The target is a glyoxalase/fosfomycin resistance/dioxygenase domain-containing protein from Bacillota.

Target sequence: MKVERLDRLCIGVPDLEEGKAMFGRTMGLEFEFSGEATMPDGKKVKLAISNQGIELLEIPGKEIHFRSFHFKVDGIEKAAEEVRASGINIISEFKVGNMEEKVMDLFGLRAILIDYPGNDPAKAARGEE

Starting nanobody, numbered sequentially like the target: QVQLVESGGGLVQAGGSLRLSCAASGRTYSIDTMAWFRQAPGKEREFVAAVSDFGDTYYADSVKGRFTISRDNAKNTVFLQMNSLKPEDTAVYYCAAARWTRSPTSPEEYRYWGQGTQVTVSS

In silico complex, binder last:
Amino acid sequence: MKVERLDRLCIGVPDLEEGKAMFGRTMGLEFEFSGEATMPDGKKVKLAISNQGIELLEIPGKEIHFRSFHFKVDGIEKAAEEVRASGINIISEFKVGNMEEKVMDLFGLRAILIDYPGNDPAKAARGEE
Amino acid sequence: QVQLVESGGGLVQAGGSLRLSCAASGRTYSIDTMAWFRQAPGKEREFVAAVSDFGDTYYADSVKGRFTISRDNAKNTVFLQMNSLKPEDTAVYYCAAARWTRSPTSPEEYRYWGQGTQVTVSS
Repeated sequence: MKVERLDRLCIGVPDLEEGKAMFGRTMGLEFEFSGEATMPDGKKVKLAISNQGIELLEIPGKEIHFRSFHFKVDGIEKAAEEVRASGINIISEFKVGNMEEKVMDLFGLRAILIDYPGNDPAKAARGEE
Repeated sequence: QVQLVESGGGLVQAGGSLRLSCAASGRTYSIDTMAWFRQAPGKEREFVAAVSDFGDTYYADSVKGRFTISRDNAKNTVFLQMNSLKPEDTAVYYCAAARWTRSPTSPEEYRYWGQGTQVTVSS
């Protein structure tokens, strides 16, 4: 079995602080991590993670939209080999704190394989054990 | 379903400048990458430039330093500023868009295409 669970959904927002406030006011979500990640090309992006399963990714100028979802796996390199063998492309790779992430084209959907210890993605994003 | 409409083409003397625009409409929030391709008569369509929704840019070697691609996410519009134009830049310029792409220089990665705008550079 390659997938432990659906770890979170990623929502693109034009402004991260406003996005956090909107979800906080409307749904009562808390964002236990808020910070930056460095993309493979060196660009920094702002993101926030709720342990209730929502990630917000700031994309200036773009209206709120569904962007991607994460499948948590144990052993990301073996999982990546298995999905490639099924004809699935791995588009890019990056790390956020202790989380290893690989972006894939899953039947036309943007999906992410993610591997980190434990079950607390905000803690993993901070680099904590 | 996305529609792309190009504008800004025309006739210009060598050494001149033009600015192309491409406006996207429809379900545009899902578009990651927008690009310009061009096709001269009797030639294959070739990559010119691309830009991601985070602002990453890619250029063909033949246009680096002369062309600048830019994007306004709020207006769903991509621009191509073409400076120091040469007769070999003469072509129909096509706007293209993809939901997301591994290879921004490859035309087969792009799902949506405009009808093109003619650029003619006279000597």

All structures here are computed rather than measured, so read every effect on binding as a prediction.

Which way does affinity move with Y29F, I31R and F54I? In the binder's CDR1, Tyr29 and Ile31 form backbone hydrogen bonds with the target's Lys62, and Tyr29 rests on its His65. Phe54, in CDR2, lies against target Val45, Leu57 and Ile59.

Prediction: Downward, with no reliable pose. Isoleucine may cover that hydrophobic patch less fully, and arginine brings positive charge near a lysine, but the effects cannot be separated.

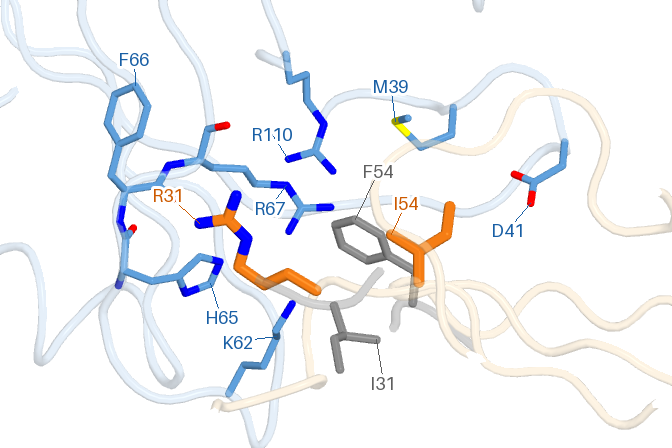
I31R and F54I laid onto the earlier pose near target Lys62, His65 and Arg67, with old side chains gray, new ones orange and target residues blue. In every panel, a dashed line is a polar contact in that particular model; the text follows the consensus of the predictions, so the two can differ.

Is R102N likely to make the binder stickier? Arg102, in CDR3, only grazes the target's Asn89 and Ile91.

Prediction: Yes, likely stickier. Asn102 just brushes target Ile91, so the contacts do not explain the gain. The variant becomes the current lead.

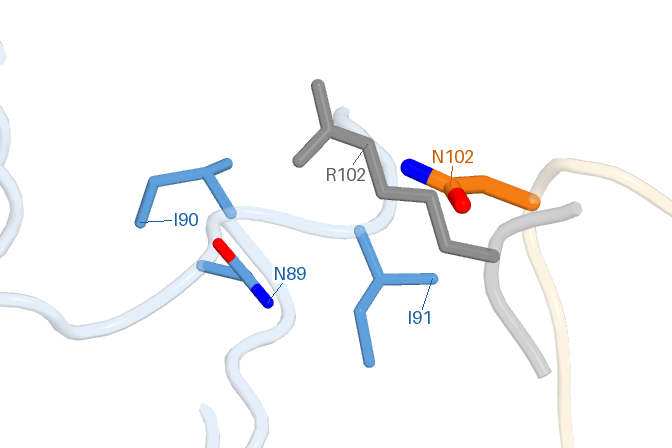
R102N beside target Asn89, Ile90 and Ile91.

Keep, cut or indifferent on Y29T, I31T, D32Q and F54L? Binder Tyr29 and Ile31 hold the target's Lys62 through backbone bonds, Asp32 forms salt bridges with its Lys62, Arg67 and Arg110, and Phe54 covers the hydrophobic patch.

Prediction: Cut; modelled binding worsens and the placement becomes uncertain. Glutamine cannot form salt bridges, and the smaller side chains may add to the loss.

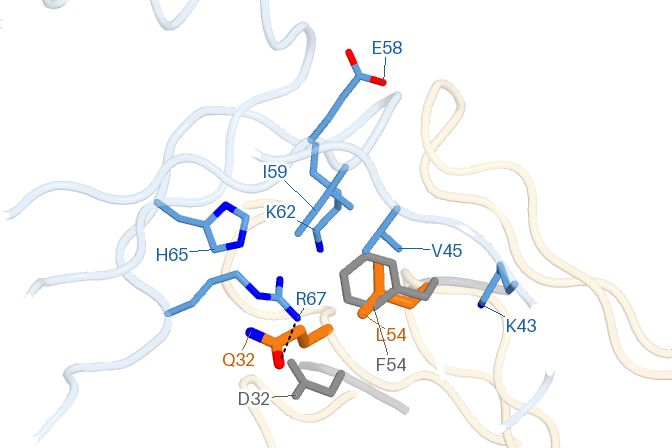
F54L and D32Q near target Val45, Ile59, Lys62 and Arg67.

Is the binder improved by I31V, D53N and F54M? Besides Ile31's backbone bond and Phe54's packing, this step touches binder Asp53, which leans on target Ile59 and pairs with target Lys62 and Arg67.

Prediction: It appears not; computed binding is far worse, and no convincing pose emerges. Asparagine keeps aspartate's shape without its charge, a plausible cost here, though losing the phenyl ring could matter as much.

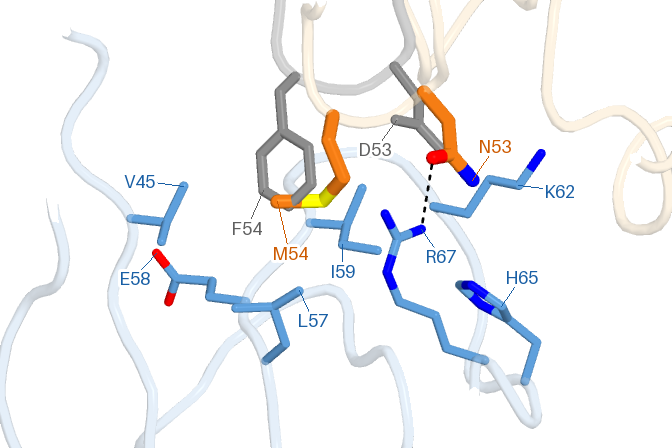
F54M and D53N near target Leu57, Ile59, Lys62 and Arg67.

Where does affinity go with D32W, D53Y and D56L? Binder Asp32 and Asp53 engage the target's basic cluster around Lys62 and Arg67. Asp56, in CDR2, pairs with target Lys43 but also sits near the like-charged Asp41.

Prediction: Sharply downward, without a dependable pose. Trading these acids for bulky, neutral side chains probably leaves the basic cluster short of partners.

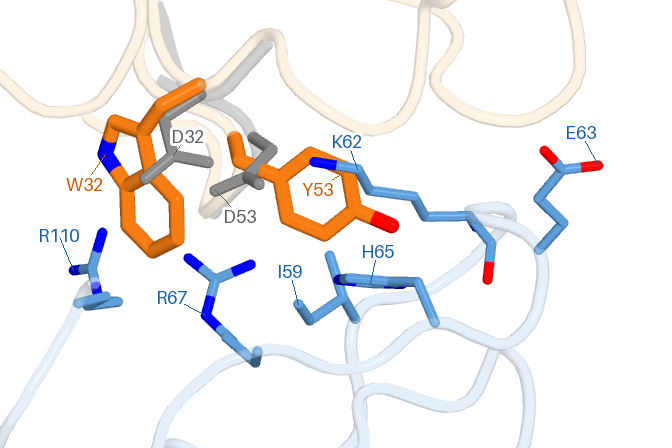
D53Y and D32W laid onto the earlier pose near target Lys62, Arg67 and Arg110.

Are Y29F, W100F and T101D likely to tighten binding? Binder Tyr29 contacts target Lys62, Glu63 and His65. In CDR3, Trp100 spreads across target Ile91, Asp105, Gly108, Leu109 and Arg110, while Thr101 has no steady partner.

Prediction: No, likely much looser, and the model cannot settle on a pose. The new acid might clash in charge with target Asp105, but either ring substitution could also be responsible.

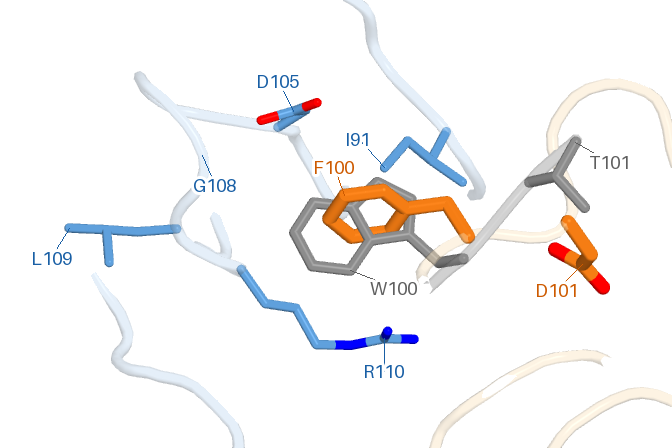
W100F and T101D laid onto the earlier pose near target Ile91, Asp105 and Arg110.

What is the call on R99W? Arg99, in the binder's CDR3, hydrogen-bonds to the backbone of target Gly108.

Prediction: Cut; predicted binding worsens greatly, leaving no trustworthy pose. In this version of the loop, a tryptophan next to Trp100 may give up that bond without finding room to pack.

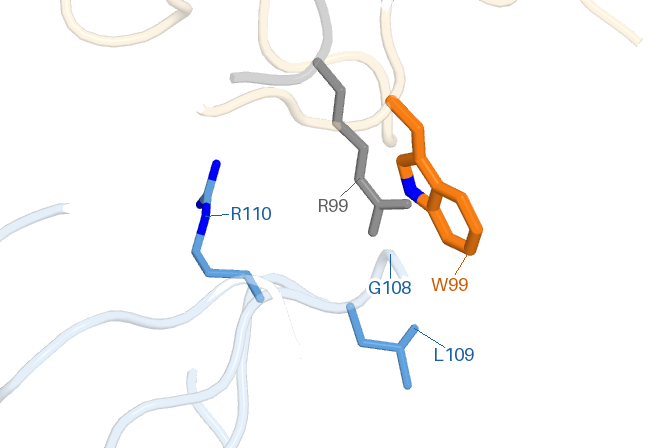
R99W beside target Gly108, Leu109 and Arg110.

Do D53E, D56S and W100L improve the binder? Asp53 pairs with target Lys62 and Arg67, Asp56 sits between target Lys43 and Asp41, and Trp100 covers the surface from target Ile91 to Arg110.

Prediction: It appears so, and the current lead takes all three. Binder Glu53 preserves the salt bridges, while Ser56 hydrogen-bonds to target Asp41. Leu100 packs on a smaller area, target Ile91, Asp105 and Arg110, and binder Asn102 gains a bond to that isoleucine's backbone. Turning repulsion into a hydrogen bond is an appealing explanation, though this step does not isolate it.

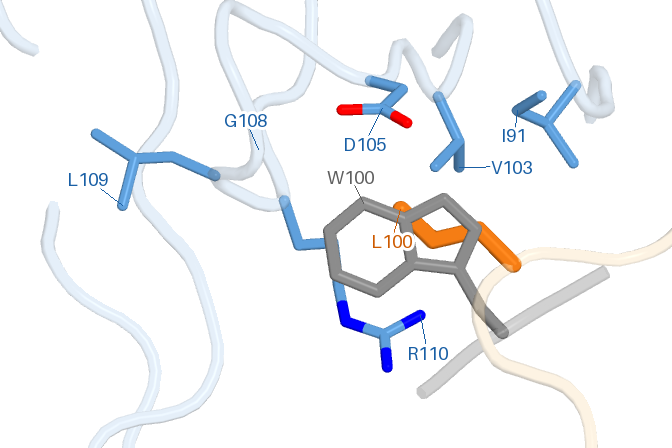
W100L among target Ile91, Asp105 and Arg110.

In which direction do Y29L, R99W and T101S move affinity? Binder Tyr29 touches target Lys62 and His65, and Thr101 skims target Ile91. Arg99 bonds to target Gly108 but lies close to the similarly charged Arg110.

Prediction: Upward, so all three carry forward. Binder Leu29 keeps the backbone bond and nestles against target Lys62, Glu63 and His65, while Ser101 stays peripheral. Trp99 now lies across target Asp105, Gly108, Leu109 and Arg110. Since R99W fared badly earlier, context evidently matters: perhaps the smaller Leu100 frees the space it needs.

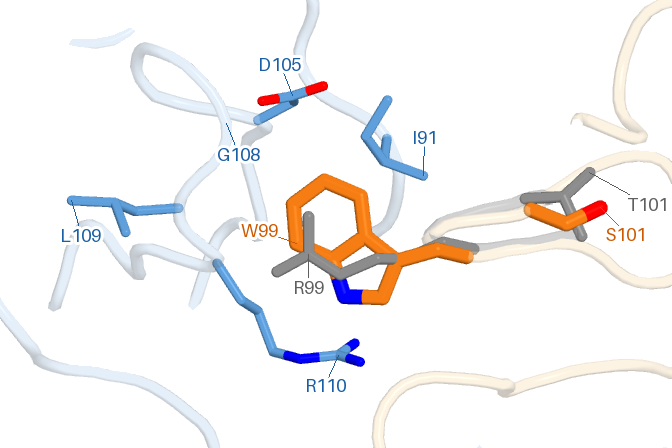
R99W and T101S near target Ile91, Asp105, Leu109 and Arg110.

Will S30I, S52T, Y58W and N102K make the binder stickier? Its Ser30 and Ser52 lack steady contacts, Tyr58 in CDR2 barely reaches target Asp41, and Asn102 packs against target Ile91 and bonds to its backbone.

Prediction: Yes, likely stickier, and this becomes the current lead. Binder Thr52 hydrogen-bonds to target Asp41 and Trp58 packs against it. Lys102 gives up the backbone bond but lies along target Asn89 and Ile91, while Ile30 remains unengaged. Enclosing the aspartate more fully may account for some of the gain.

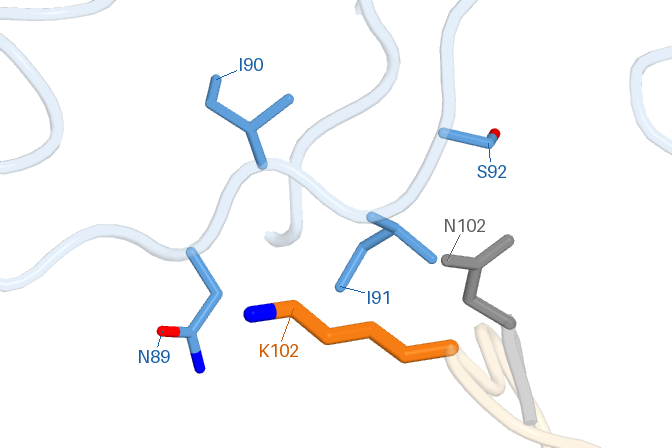
N102K beside target Asn89, Ile90 and Ile91.

Keep, cut or indifferent on T33I, G55L and S101Y? Binder Thr33 has no lasting contact, Gly55 grazes target Lys43, and Ser101 grazes target Ile91.

Prediction: Indifferent; modelled binding is about flat, and the current lead stands. The larger side chains find no real purchase, suggesting these positions are peripheral. Some nearby contacts, including binder Thr52's hydrogen bond to target Asp41, disappear at little apparent cost.

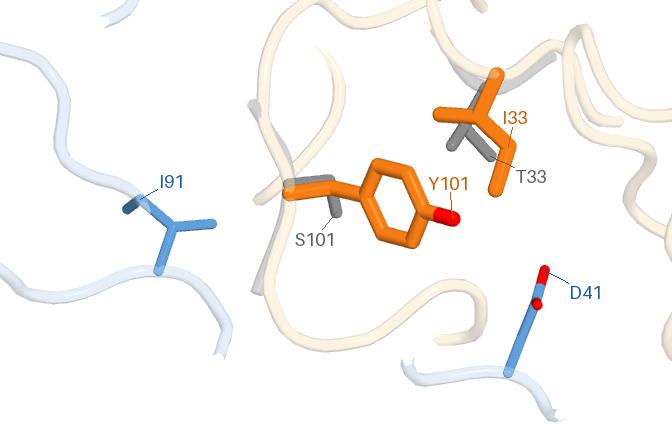
S101Y and T33I with target Asp41 and Ile91.

Is the binder improved by T105S? Its Thr105, in CDR3, makes no consistent contact with the target.

Prediction: It appears not; essentially nothing changes. Serine is equally detached, so the missing methyl group probably has no role at the interface. The current lead keeps threonine.

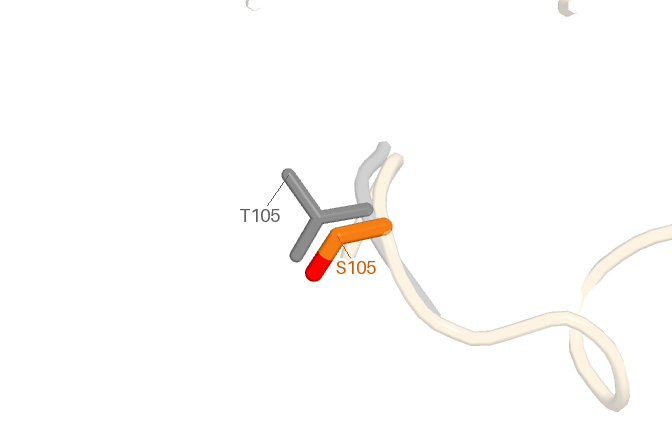
T105S, with no target residue close enough to draw.

How does affinity respond to L29V, T52W and K102A? Binder Leu29 packs against target Lys62, Glu63 and His65, Thr52 bonds to target Asp41, and Lys102 rests on target Asn89 and Ile91.

Prediction: It falls. Val29 keeps the backbone bond but packs only on target His65, and Ala102 reaches only target Ile91. Trp52 exchanges the aspartate for target Met39, while binder Phe54 loses touch with target Met39 and Lys43. The shorter residues seem to give up surface, and the bulky one may displace its neighbour.

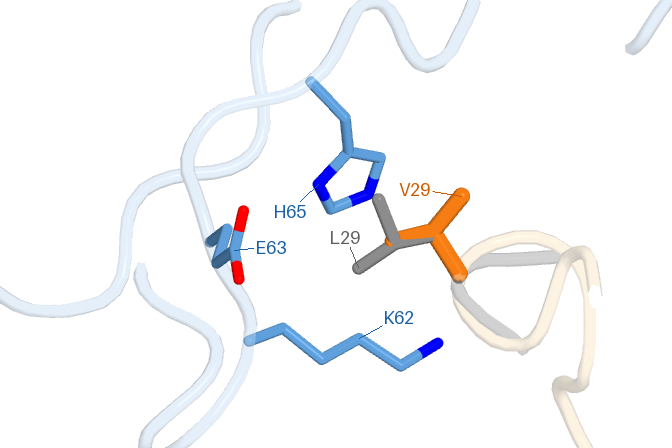
L29V beside target Lys62, Glu63 and His65.

Are T28S, D32T, S56R and L100I likely to strengthen binding? Binder Thr28 brushes target Lys62, Asp32 pairs with target Arg110, Ser56 bonds to both the side chain and backbone of target Asp41, and Leu100 packs on target Ile91, Asp105 and Arg110.

Prediction: No, likely far weaker, with no credible pose. Threonine forfeits the salt bridge and arginine may be too long for serine's niche, but neither can be singled out.

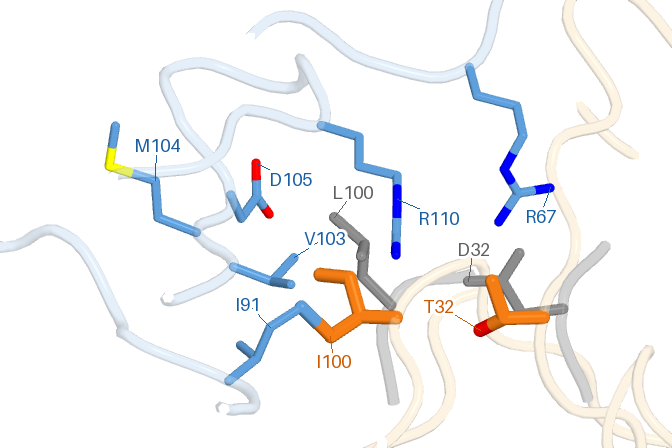
L100I and D32T near target Ile91, Asp105 and Arg110.

What is the call on T52H, F54E, W99L and K102W? Binder Thr52 holds target Asp41, and Phe54 spans target Met39, Lys43, Val45, Leu57 and Ile59. Trp99 covers target Asp105 and the stretch from Gly108 to Arg110, while Lys102 meets target Asn89 and Ile91.

Prediction: Cut; expected binding drops steeply and the pose is unresolved. Putting a charge on a mostly hydrophobic patch is probably costly, as may be shrinking Trp99 in the same step.

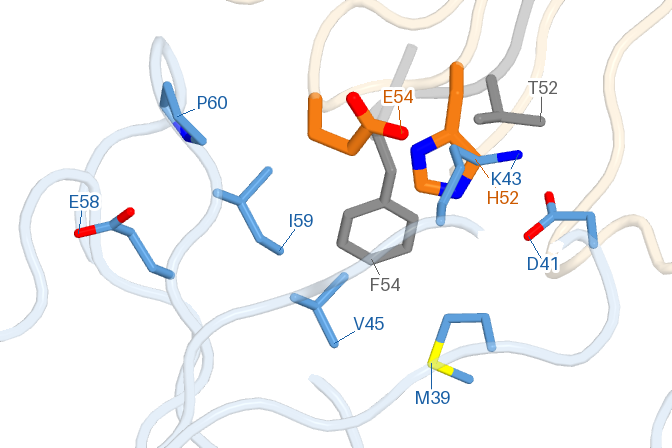
F54E and T52H near target Met39, Asp41, Val45 and Ile59.

Do L29Y, W99R, K102R and T105S improve the binder? The first three restore starting residues where Leu29 packs around target Glu63, Trp99 against target Leu109 and its neighbours, and Lys102 on target Asn89 and Ile91. Binder Thr105 touches nothing steadily.

Prediction: It appears not; computed binding worsens. Tyr29 keeps the backbone bond but packs only on target His65, and Arg99 swaps broad packing for a bond to target Gly108. Arg102 adds target Ile90, and Ser105 stays detached. Lost packing at 29 and 99 is a likely cause, although CDR2 also sheds contacts.

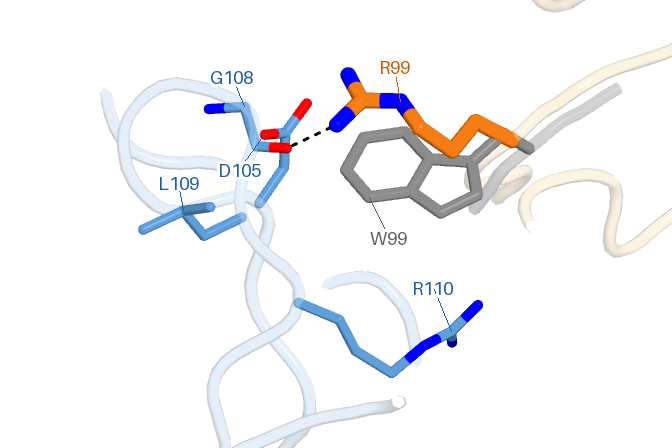
W99R beside target Asp105, Gly108, Leu109 and Arg110.

Which way does affinity move with F54Y, G55S, S56T and L100P? Binder Phe54 fills the hydrophobic patch, Gly55 skims target Lys43, Ser56 grips target Asp41, and Leu100 sits on target Ile91, Asp105 and Arg110.

Prediction: Far downward. Tyr54 gains a backbone bond to target Lys43 but leaves target Leu57 and Ile59. Ser55 has no steady contact, Thr56 loses the bond to the aspartate's backbone, and Pro100 only grazes target Ile91 and Ser92. Binder Leu29 also lets go of target Lys62. The binder seems to shift as a whole, and new contacts from its Arg27 and Trp99 do not compensate.

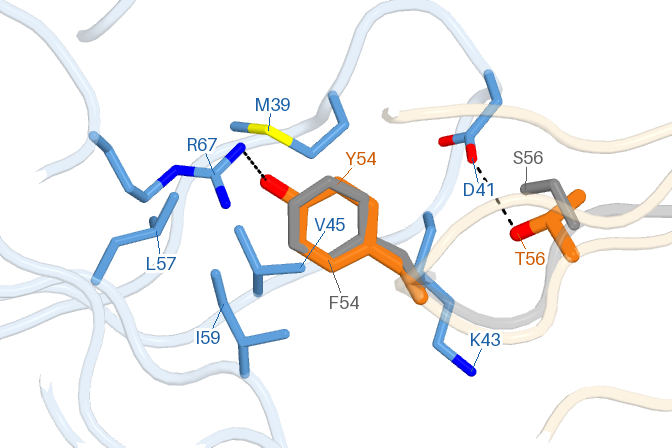
F54Y and S56T near target Asp41, Lys43, Leu57 and Ile59.

The best design overall carries Y29L, S30I, S52T, D53E, D56S, Y58W, R99W, W100L, T101S and R102K. It is predicted to bind far better than the start, with a confidently modelled interface.

Its sequence: QVQLVESGGGLVQAGGSLRLSCAASGRTLIIDTMAWFRQAPGKEREFVAAVTEFGSTWYADSVKGRFTISRDNAKNTVFLQMNSLKPEDTAVYYCAAAWLSKSPTSPEEYRYWGQGTQVTVSS

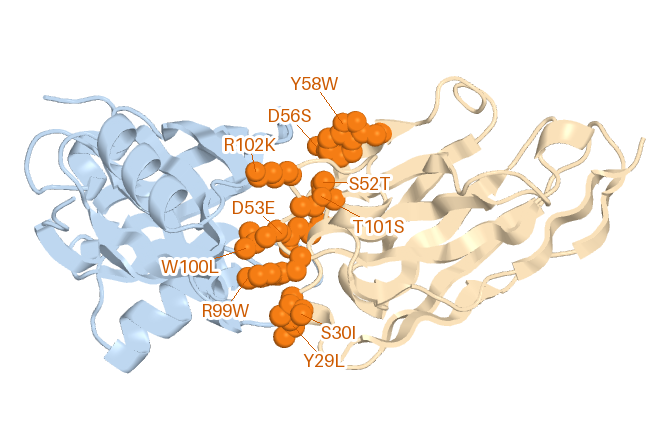
The final complex, with the target pale blue, the binder pale orange and side chains that differ from the start as orange spheres.

What does this target want? Most substitutions came in groups, so individual preferences are inferences. The predictions favor phenylalanine at binder position 54, over target Met39, Val45, Leu57 and Ile59, and acids at 32 and 53, facing target Arg110, Lys62 and Arg67. Every variant that replaced the phenylalanine or neutralized either acid fared worse.

Around target Asp41, they favor small hydroxyl side chains at binder positions 52 and 56, with tryptophan at 58. Leucine suits position 29, whose backbone joins that of binder Ile31 in holding target Lys62, while framework Asn73 supports the same target loop. In CDR3, they favor Trp99 together with Leu100 against target Asp105 and Arg110, with Lys102 alongside target Ile91.

The predictions argue against bulk at binder position 52, an acid at 56 beside target Asp41, proline at 100, and adjacent tryptophans at 99 and 100. The substitutions tried at 33, 55 and 105 find no steady contact and appear to offer little.